# A minibinder at the surface of RelE

Our target is RelE, the toxin of a bacterial addiction module. The site spanned a pair of its helices and the neighbouring strands, mixing hydrophobic side chains with polar and charged ones.

The target sequence: MNYSILSTEKFDKLLKRLARKHPSIKSDLTALLTSLQTDPTQGASLGRNCYKVRLAIKSKAKGKSGGARVITHLHISETTVILLTIYDKAEKEDLTPNELEELLAALAL

The starting binder, 87 residues long: DFKDRFISFLAVLMDDGDQEERVKRNLRRYFEEKMREYARTGDEEEILEKAKRYIRENTTNDLDEDFLAEQFLFAIKHEIEKRRREQ

The two are predicted to dock like this:
């Protein structure tokens, strides 16, 4: 089954900011989205149908740790993966439980 | 709504010159045109090929146009279905 992909306004703003620093990130992201379409539960489960998915950034210097993380929410009834937020692992350690609650509360579907 | 969020996201992906609002306006216009065309013909392959070409020709970003064209067609079908239910 193929899931559709949507983003939030927050995700879009963060993606634009990261794209200024990492020229390849939009291309890298679309490759990940193709995988998510058919494997929507990939990544580390955060509960509440949310997942933390690793995004390799090809334009990042070799040997730099991390890459980006994409936080997804699987909306099963609409067969949709929602891209909640994205961050550079070098700039942010992890998403806190309160941050996840805020992202979910902000969904207006 | 689903269409508006998809168009906004696709505009962000395709924008390669800090002209996101222009890219979004063009996408919105193109989406409506292709939705009407698909409603008339039912020809998925034609819409997929046209959408792939549009994406390829309207951004220098190296995107997965096959994937994005599939999402574009899905968004068209979803919007047609939504409009029918709201009648």
């Amino acid at each position: 089954m193929n899931y559709s992909i949507l983003s939030t306004e927050k995700f879009d703003k963060l993606l634009k900011r990261l794209a200024r620093k990492h020229p390849s990130i939009k291309s890298d992201l679309t490759a990940l989205l193709t995988s998510l379409q058919t494997d929507p539960t990939q990544g580390a489960s955060l509960g509440r149908n949310c997942y933390k998915v690793r995004l390799a950034i090809k334009s990042k210097a070799k040997g730099k740790s991390g890459g980006a993380r994409v936080i997804t929410h699987l909306h099963i009834s609409e067969t949709t993966v929602i891209l909640l937020t994205i961050y550079d692992k070098a700039e942010k350690e992890d998403l806190t439980p309160n941050e996840l609650e805020e992202l979910l509360a902000a969904l207006a579907l | 709504d689903f269409k508006d969020r998809f168009i906004s996201f696709l505009a962000v992906l395709m924008d390669d010159g800090d002209q996101e609002e222009r890219v979004k306006r063009n996408l919105r216009r193109y989406f409506e045109e292709k939705m009407r065309e698909y409603a008339r013909t039912g020809d998925e392959e034609e819409i997929l090929e046209k959408a792939k070409r549009y994406i390829r020709e309207n951004t220098t970003n190296d995107l997965d146009e096959d994937f994005l064209a599939e999402q574009f067609l899905f968004a068209i079908k979803h919007e047609i279905e939504k409009r029918r239910r709201e009648q």

All the structures were computed, and every verdict on binding was a prediction drawn from a modelled interface rather than a measurement.

Let us get our bearings. From binder helix 1, Phe9 reached target Phe11, Leu29, Leu33 and Leu83, while Leu13 met target Thr30. A binder loop, Asp62 to Asp64, followed the target helix bearing Thr30, and binder helix 4 extended toward target Ser4 and Ile5. Each candidate was built on the running best and compared with it, and all edits refer to the binder.

## Helices 1 and 4

We begin with L13Y, which made the modelled interaction much weaker. The tyrosine traded leucine's contact with target Thr30 for target Leu15 and Leu29, while binder Phe9 lost target Phe11, Leu29 and Leu83. The larger ring probably disturbed its neighbour's seating.

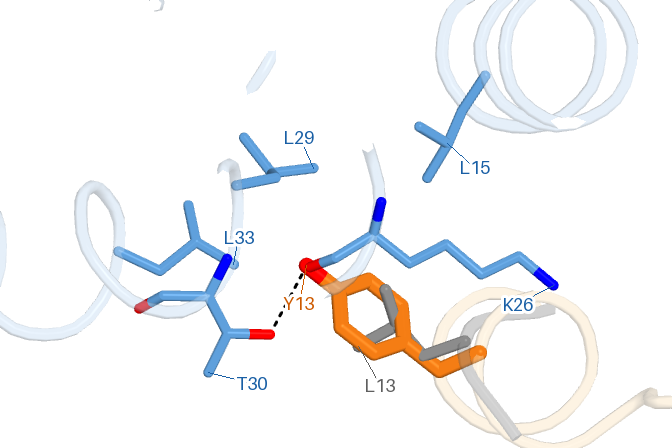
L13Y, with the old side chain in gray, the new in orange, and target Leu15, Lys26, Leu29, Thr30 and Leu33 in blue. In every panel, a dashed line is a polar contact in that particular model; a bond that most other predictions lack is treated as absent in the text.

Next, F74N came out ahead in the prediction and became the running best. Phenylalanine had rested against target Ser4, which asparagine only grazed. Binder Gln71 now met that serine and hydrogen-bonded to the backbone of target Tyr3, and binder Glu70 gained a hydrogen bond to target Gln37. Removing the ring may have let helix 4 settle against this polar edge.

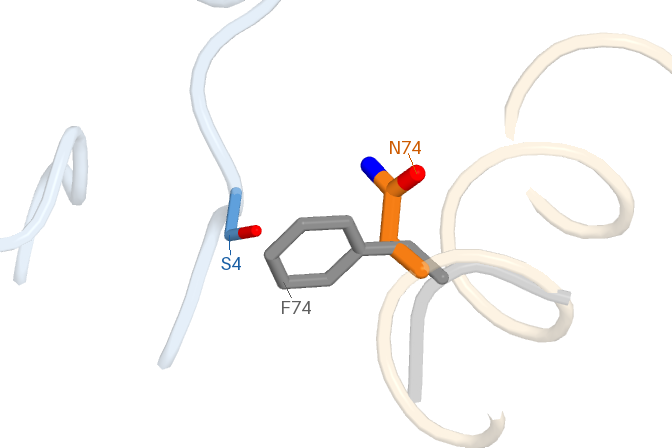
F74N beside target Ser4.

With F6W, L13Y and D64G together, predicted affinity decreased sharply. Tryptophan lost position 6's faint contacts, and glycine gave up the hydrogen bond to target Thr34. Tyrosine found hydrogen bonds to target Lys26 and Thr30, but binder Phe9 again lost target Leu83. L13Y was a plausible culprit, given its effect alone, though the other edits may have contributed.

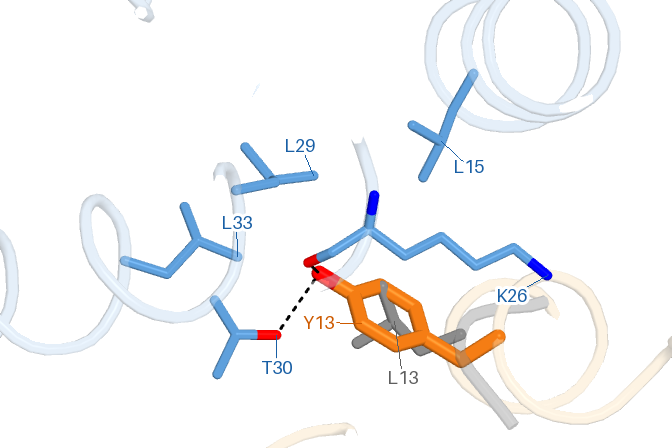
L13Y among target Leu15, Lys26, Leu29, Thr30 and Leu33.

The candidate carrying S8R, F9R and F67I came out far behind in the prediction. It could not be placed reliably on RelE, leaving no new contacts to read. Both phenylalanines had covered hydrophobic surface, including target Leu33. Burying arginine's charge there would likely be costly, but that edit was not isolated.

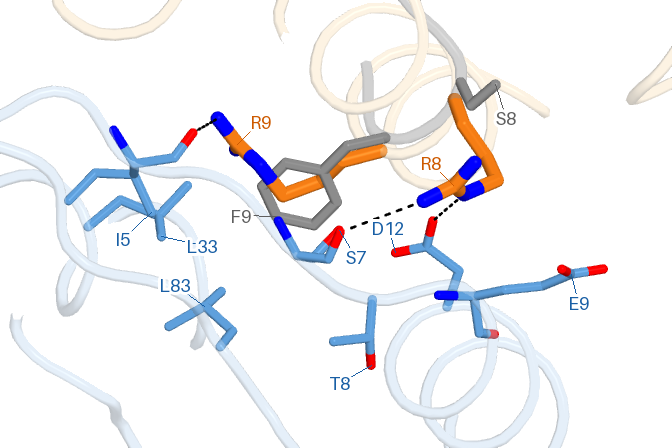
F9R and S8R, with target residues including Ser7, Asp12, Leu33 and Leu83.

S8A alone left predicted affinity about the same. Serine and alanine each just brushed target Asp12, so the hydroxyl apparently contributed little. The running best kept serine.

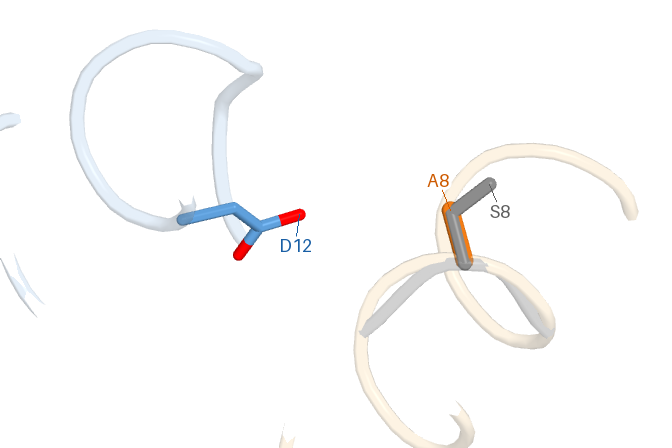
S8A beside target Asp12.

## The loop and its junction with helix 4

Now consider D64V, E65L and F67V, which together strengthened the modelled interaction and were carried forward with F74N. Binder Val64 exchanged aspartate's hydrogen bond to target Thr34 for packing against target Thr30 and Ala31, and its backbone hydrogen-bonded to Thr30. Binder Val67 lost target Ile5 but gained Thr30, while position 65 stayed out of steady contact.

Binder Leu63 and Leu68 also reached target Thr30, and binder Arg5 met target Glu9. Threonine has a methyl group as well as a hydroxyl, so gathering aliphatic side chains around it may have helped. This candidate could not tell us which edit deserved the credit.

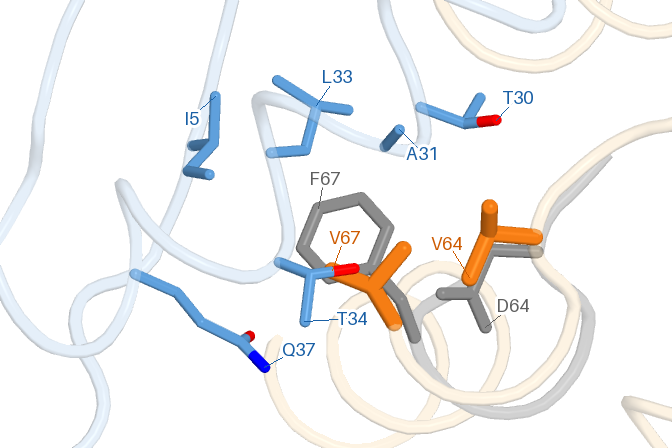
F67V and D64V with target Ile5, Thr30, Ala31, Leu33, Thr34 and Gln37.

On that background, L63Y decreased predicted affinity. Tyrosine kept leucine's contacts with target Lys26 and Thr30 and added target Ser27. The contacts alone did not explain the decline, but notice that touching more residues was no guarantee of improvement.

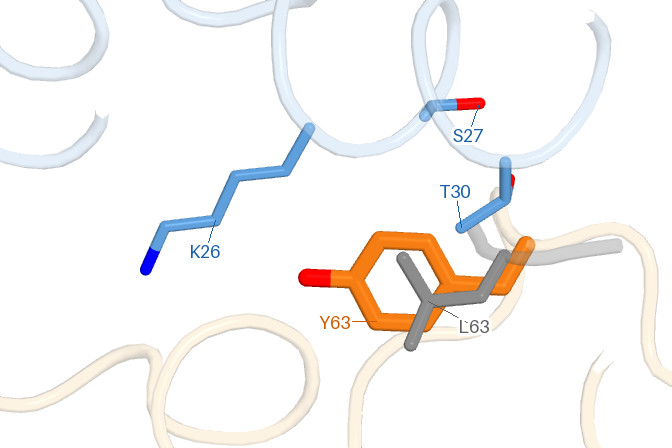
L63Y beside target Lys26, Ser27 and Thr30.

E70I came out roughly level in the prediction and was not kept. Glutamate's hydrogen bond to target Gln37 gave way to packing against target Asn2 and Gln37, perhaps an even trade.

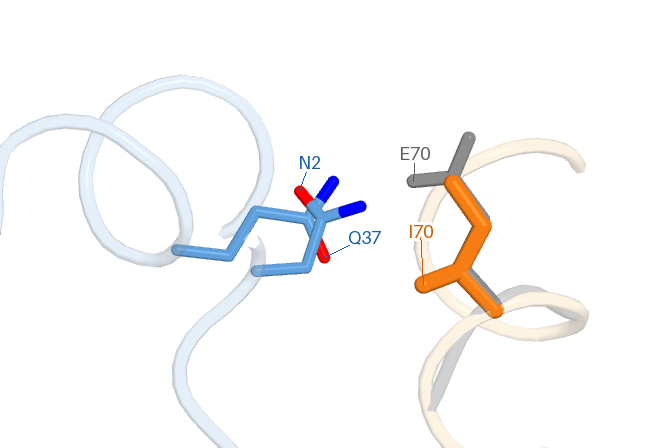
E70I with target Asn2 and Gln37.

## Facing the target helices

Over on binder helix 2, E20Y made little difference to the modelled interaction. The salt bridge to target Lys16 was replaced by tyrosine lying against the same lysine, whose long hydrocarbon stem can accommodate a ring. The running best kept glutamate.

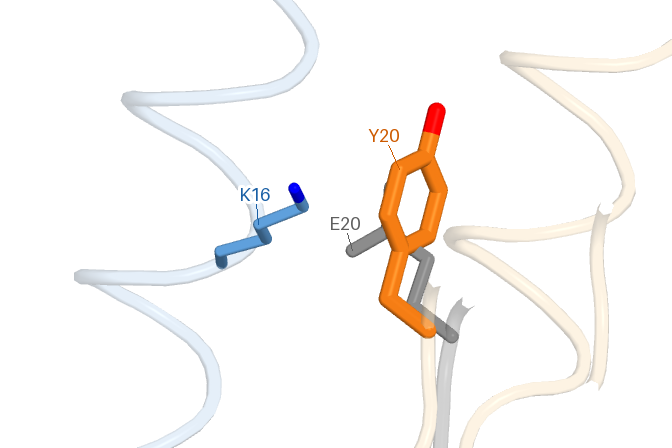
E20Y beside target Lys16.

Back on helix 1, L13D brought a large decrease in predicted affinity. Leucine had rested against target Thr30, whereas the aspartate candidate yielded no trustworthy arrangement of the complex. Taken with L13Y, this suggested a position suited to a medium-sized hydrophobic side chain, tolerating neither a negative charge nor a bulky ring.

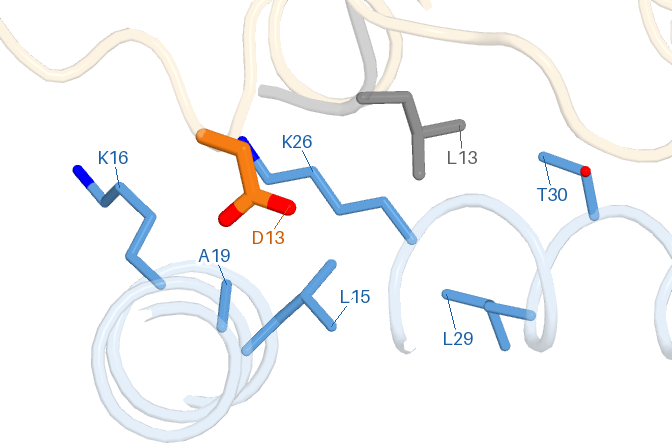
L13D laid onto the earlier design's pose, with target residues including Leu15, Lys26, Leu29 and Thr30.

Combining E20D, L63K and N74D weakened the modelled interaction greatly. Binder Asp20 preserved the salt bridge to target Lys16, and position 74 remained marginal. Lysine, however, lost leucine's contacts with target Lys26 and Thr30. The loop's backbone hydrogen bonds to target Ser27 and Thr30 disappeared too, as did binder Leu13's contact with Thr30. A loosened loop was a reasonable explanation, though no single edit could be blamed.

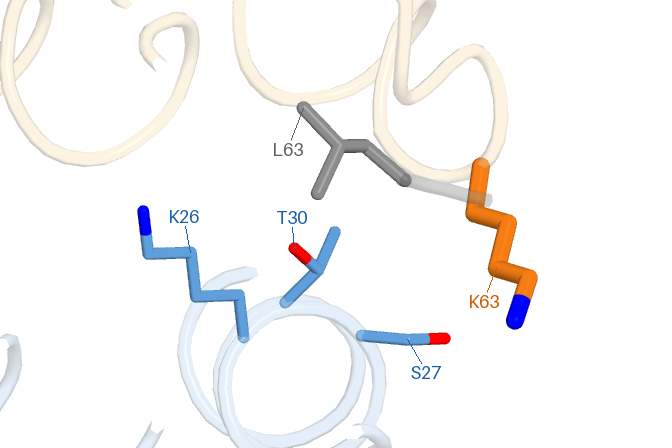
L63K with target Lys26, Ser27 and Thr30.

With E20A, predicted affinity held about steady, and the running best stood. Alanine gave up the salt bridge and scarcely reached target Lys16, while binder Val12 gained target Leu15. The charge pair looked dispensable, as salt bridges competing with water often are.

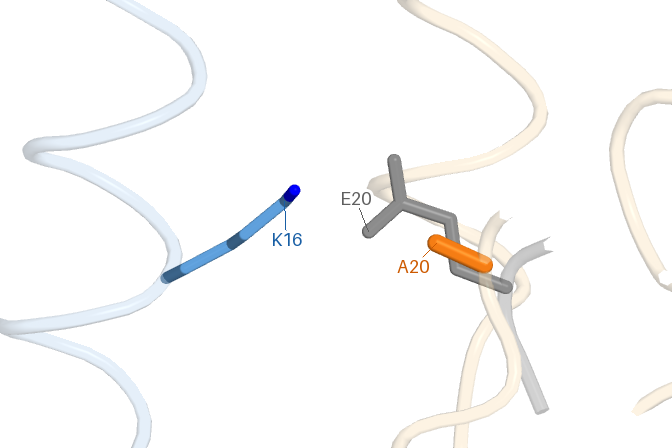
E20A beside target Lys16.

## Helix 1, the loop and their surroundings

R5L, L13Y and N74E put the next candidate far behind in the prediction. Binder Arg5 had hydrogen-bonded to the backbone of target Ser7 and Thr8 and formed a salt bridge with target Asp12. Leucine's side chain could do neither and lay against target Leu6. Tyrosine at 13 met target Lys26 and Leu29 instead of Thr30, and binder Glu74 only skimmed target Ser4. Because L13Y was present, the cost of losing arginine remained uncertain.

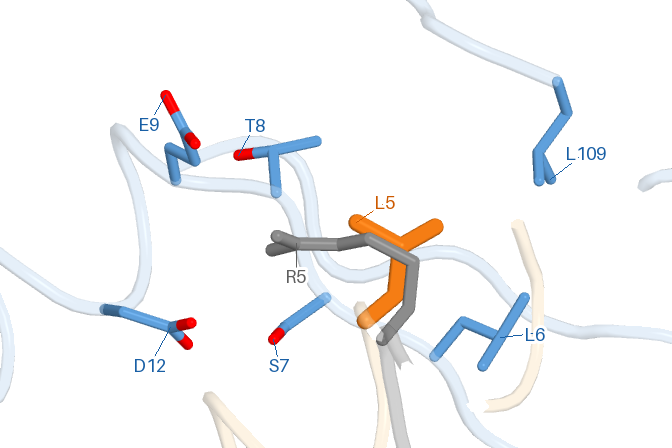
R5L with target residues including Leu6, Ser7, Thr8, Glu9 and Asp12.

The modelled interaction got weaker with L63Q. Glutamine held neither of leucine's partners, target Lys26 and Thr30. As in the candidate containing L63K, the loop lost backbone hydrogen bonds and binder Leu13 left target Thr30. New contacts elsewhere, including binder Phe6 and Phe9 against target Leu6, did not compensate. Leucine's compact, nonpolar shape probably helped seat the loop.

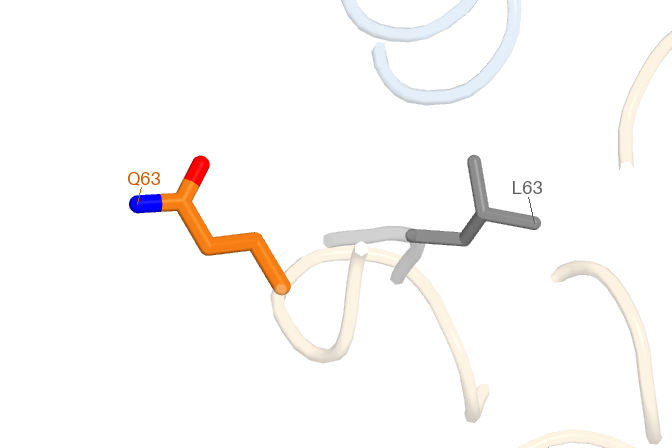
L63Q, with the old binder laid onto the new pose and no target residue near enough to draw.

For F9V, L68I and E70R, predicted affinity fell steeply, and no dependable placement emerged. Previously, binder Phe9 had reached the hydrophobic patch around target Phe11, binder Leu68 had met target Thr30, and binder Glu70 had hydrogen-bonded to target Gln37. Valine may have been too short to replace the ring, although the accompanying edits clouded that reading.

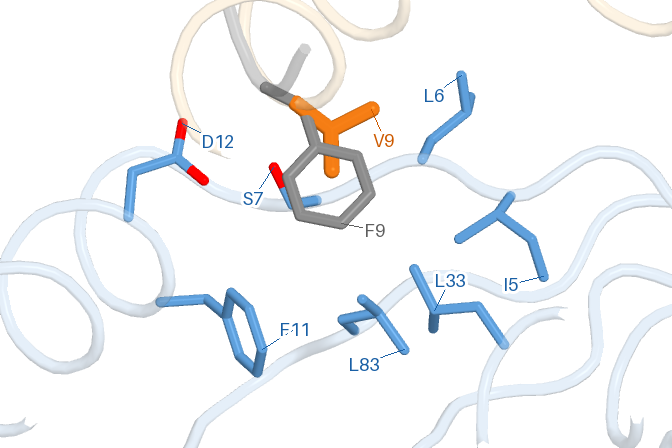
F9V with target residues including Ser7, Phe11, Leu33 and Leu83.

Y30F, in binder helix 2, left the modelled interaction essentially unchanged and was not retained. Neither ring made lasting contact with RelE, and the loss of binder Arg5's contact with target Glu9 had no evident cost.

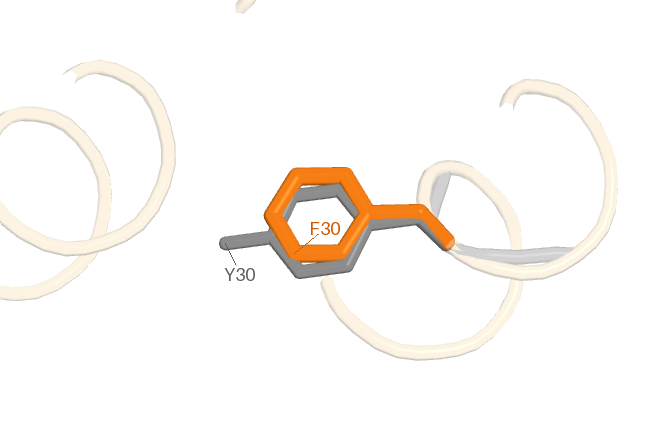
Y30F, with no target residue near enough to draw.

V64D came out about even in the prediction, so valine stayed. The restored aspartate kept both the packing and the backbone hydrogen bond with target Thr30, lost target Ala31, and regained its hydrogen bond to target Thr34. Think back to D64V, E65L and F67V: their gain apparently did not require Val64. That pointed toward the other edits, of which only F67V touched the target, but they were never separated.

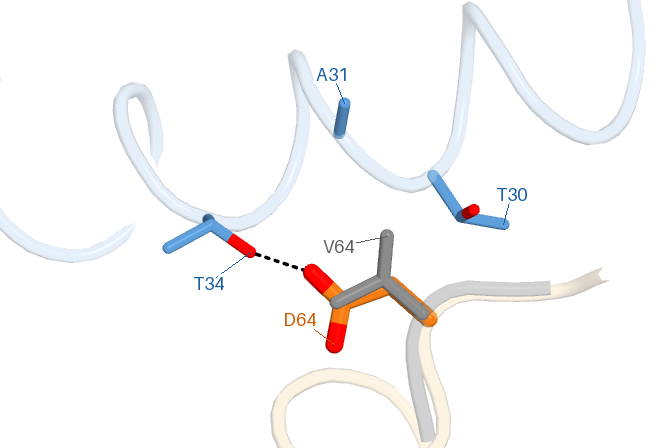
V64D with target Thr30, Ala31 and Thr34.

D15G, D62Q and N74E together made the modelled interaction far weaker. Glycine preserved the backbone hydrogen bond to target Lys26, but binder Gln62 lost the one to target Ser27, and binder Glu74 had no steady partner. Binder Leu13 and the Val64 backbone let go of target Thr30, and binder Leu63 of target Lys26. The loop seemed to have shifted again, with the responsible edit unresolved.

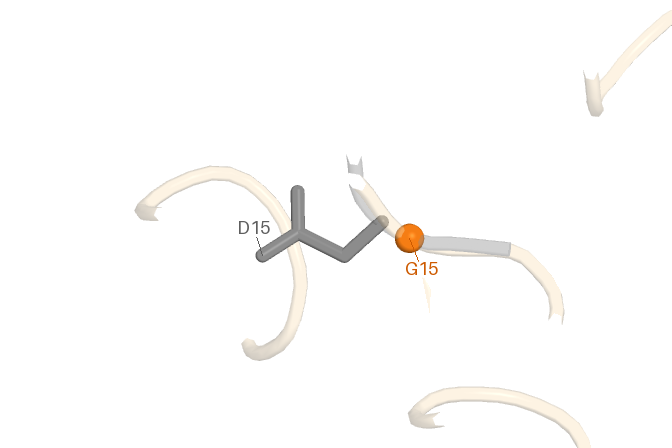
D15G, with no target residue close enough to be shown.

## The interface as a whole

The best design overall carried D64V, E65L, F67V and F74N. It came out far ahead of the start in the prediction, with a confidently modelled interface.

Its sequence: DFKDRFISFLAVLMDDGDQEERVKRNLRRYFEEKMREYARTGDEEEILEKAKRYIRENTTNDLVLDVLAEQFLNAIKHEIEKRRREQ

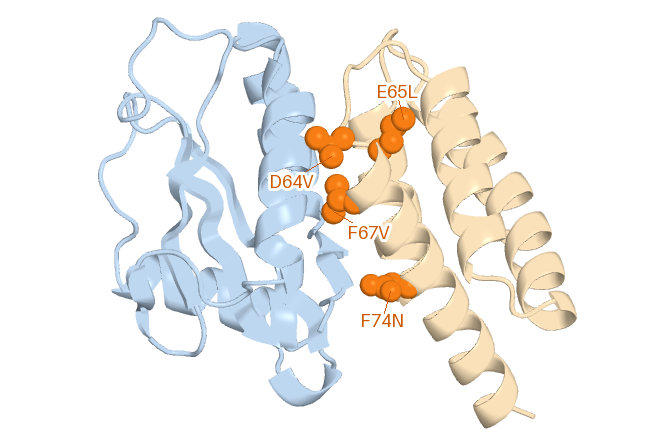
The final complex, with the target pale blue, the binder pale orange, and side chains that differ from the start as orange spheres.

So what did RelE ask of a binder? The predictions favored a hydrophobic centre, with binder Phe9 against target Phe11, Leu29, Leu33 and Leu83, and binder Leu13, Leu63, Val67 and Leu68 around target Thr30. Single edits supported leucine at 13 and 63 most directly, while the case for the others rested on contacts and combined edits.

Around that centre, the favored design used polar groups. Binder Arg5 and Gln71 hydrogen-bonded to the target backbone, and the loop's own backbone engaged target Ser27 and Thr30. At binder position 74, the predictions preferred asparagine to phenylalanine. Binder positions 8, 20, 30, 64 and 70 tolerated the single edits tried.

The predictions argued against tyrosine or aspartate at binder position 13, tyrosine or glutamine at 63, and combinations that removed Phe9 or pulled the loop from its hydrogen bonds. Around target Thr30, they favored well-fitted aliphatic side chains over added bulk.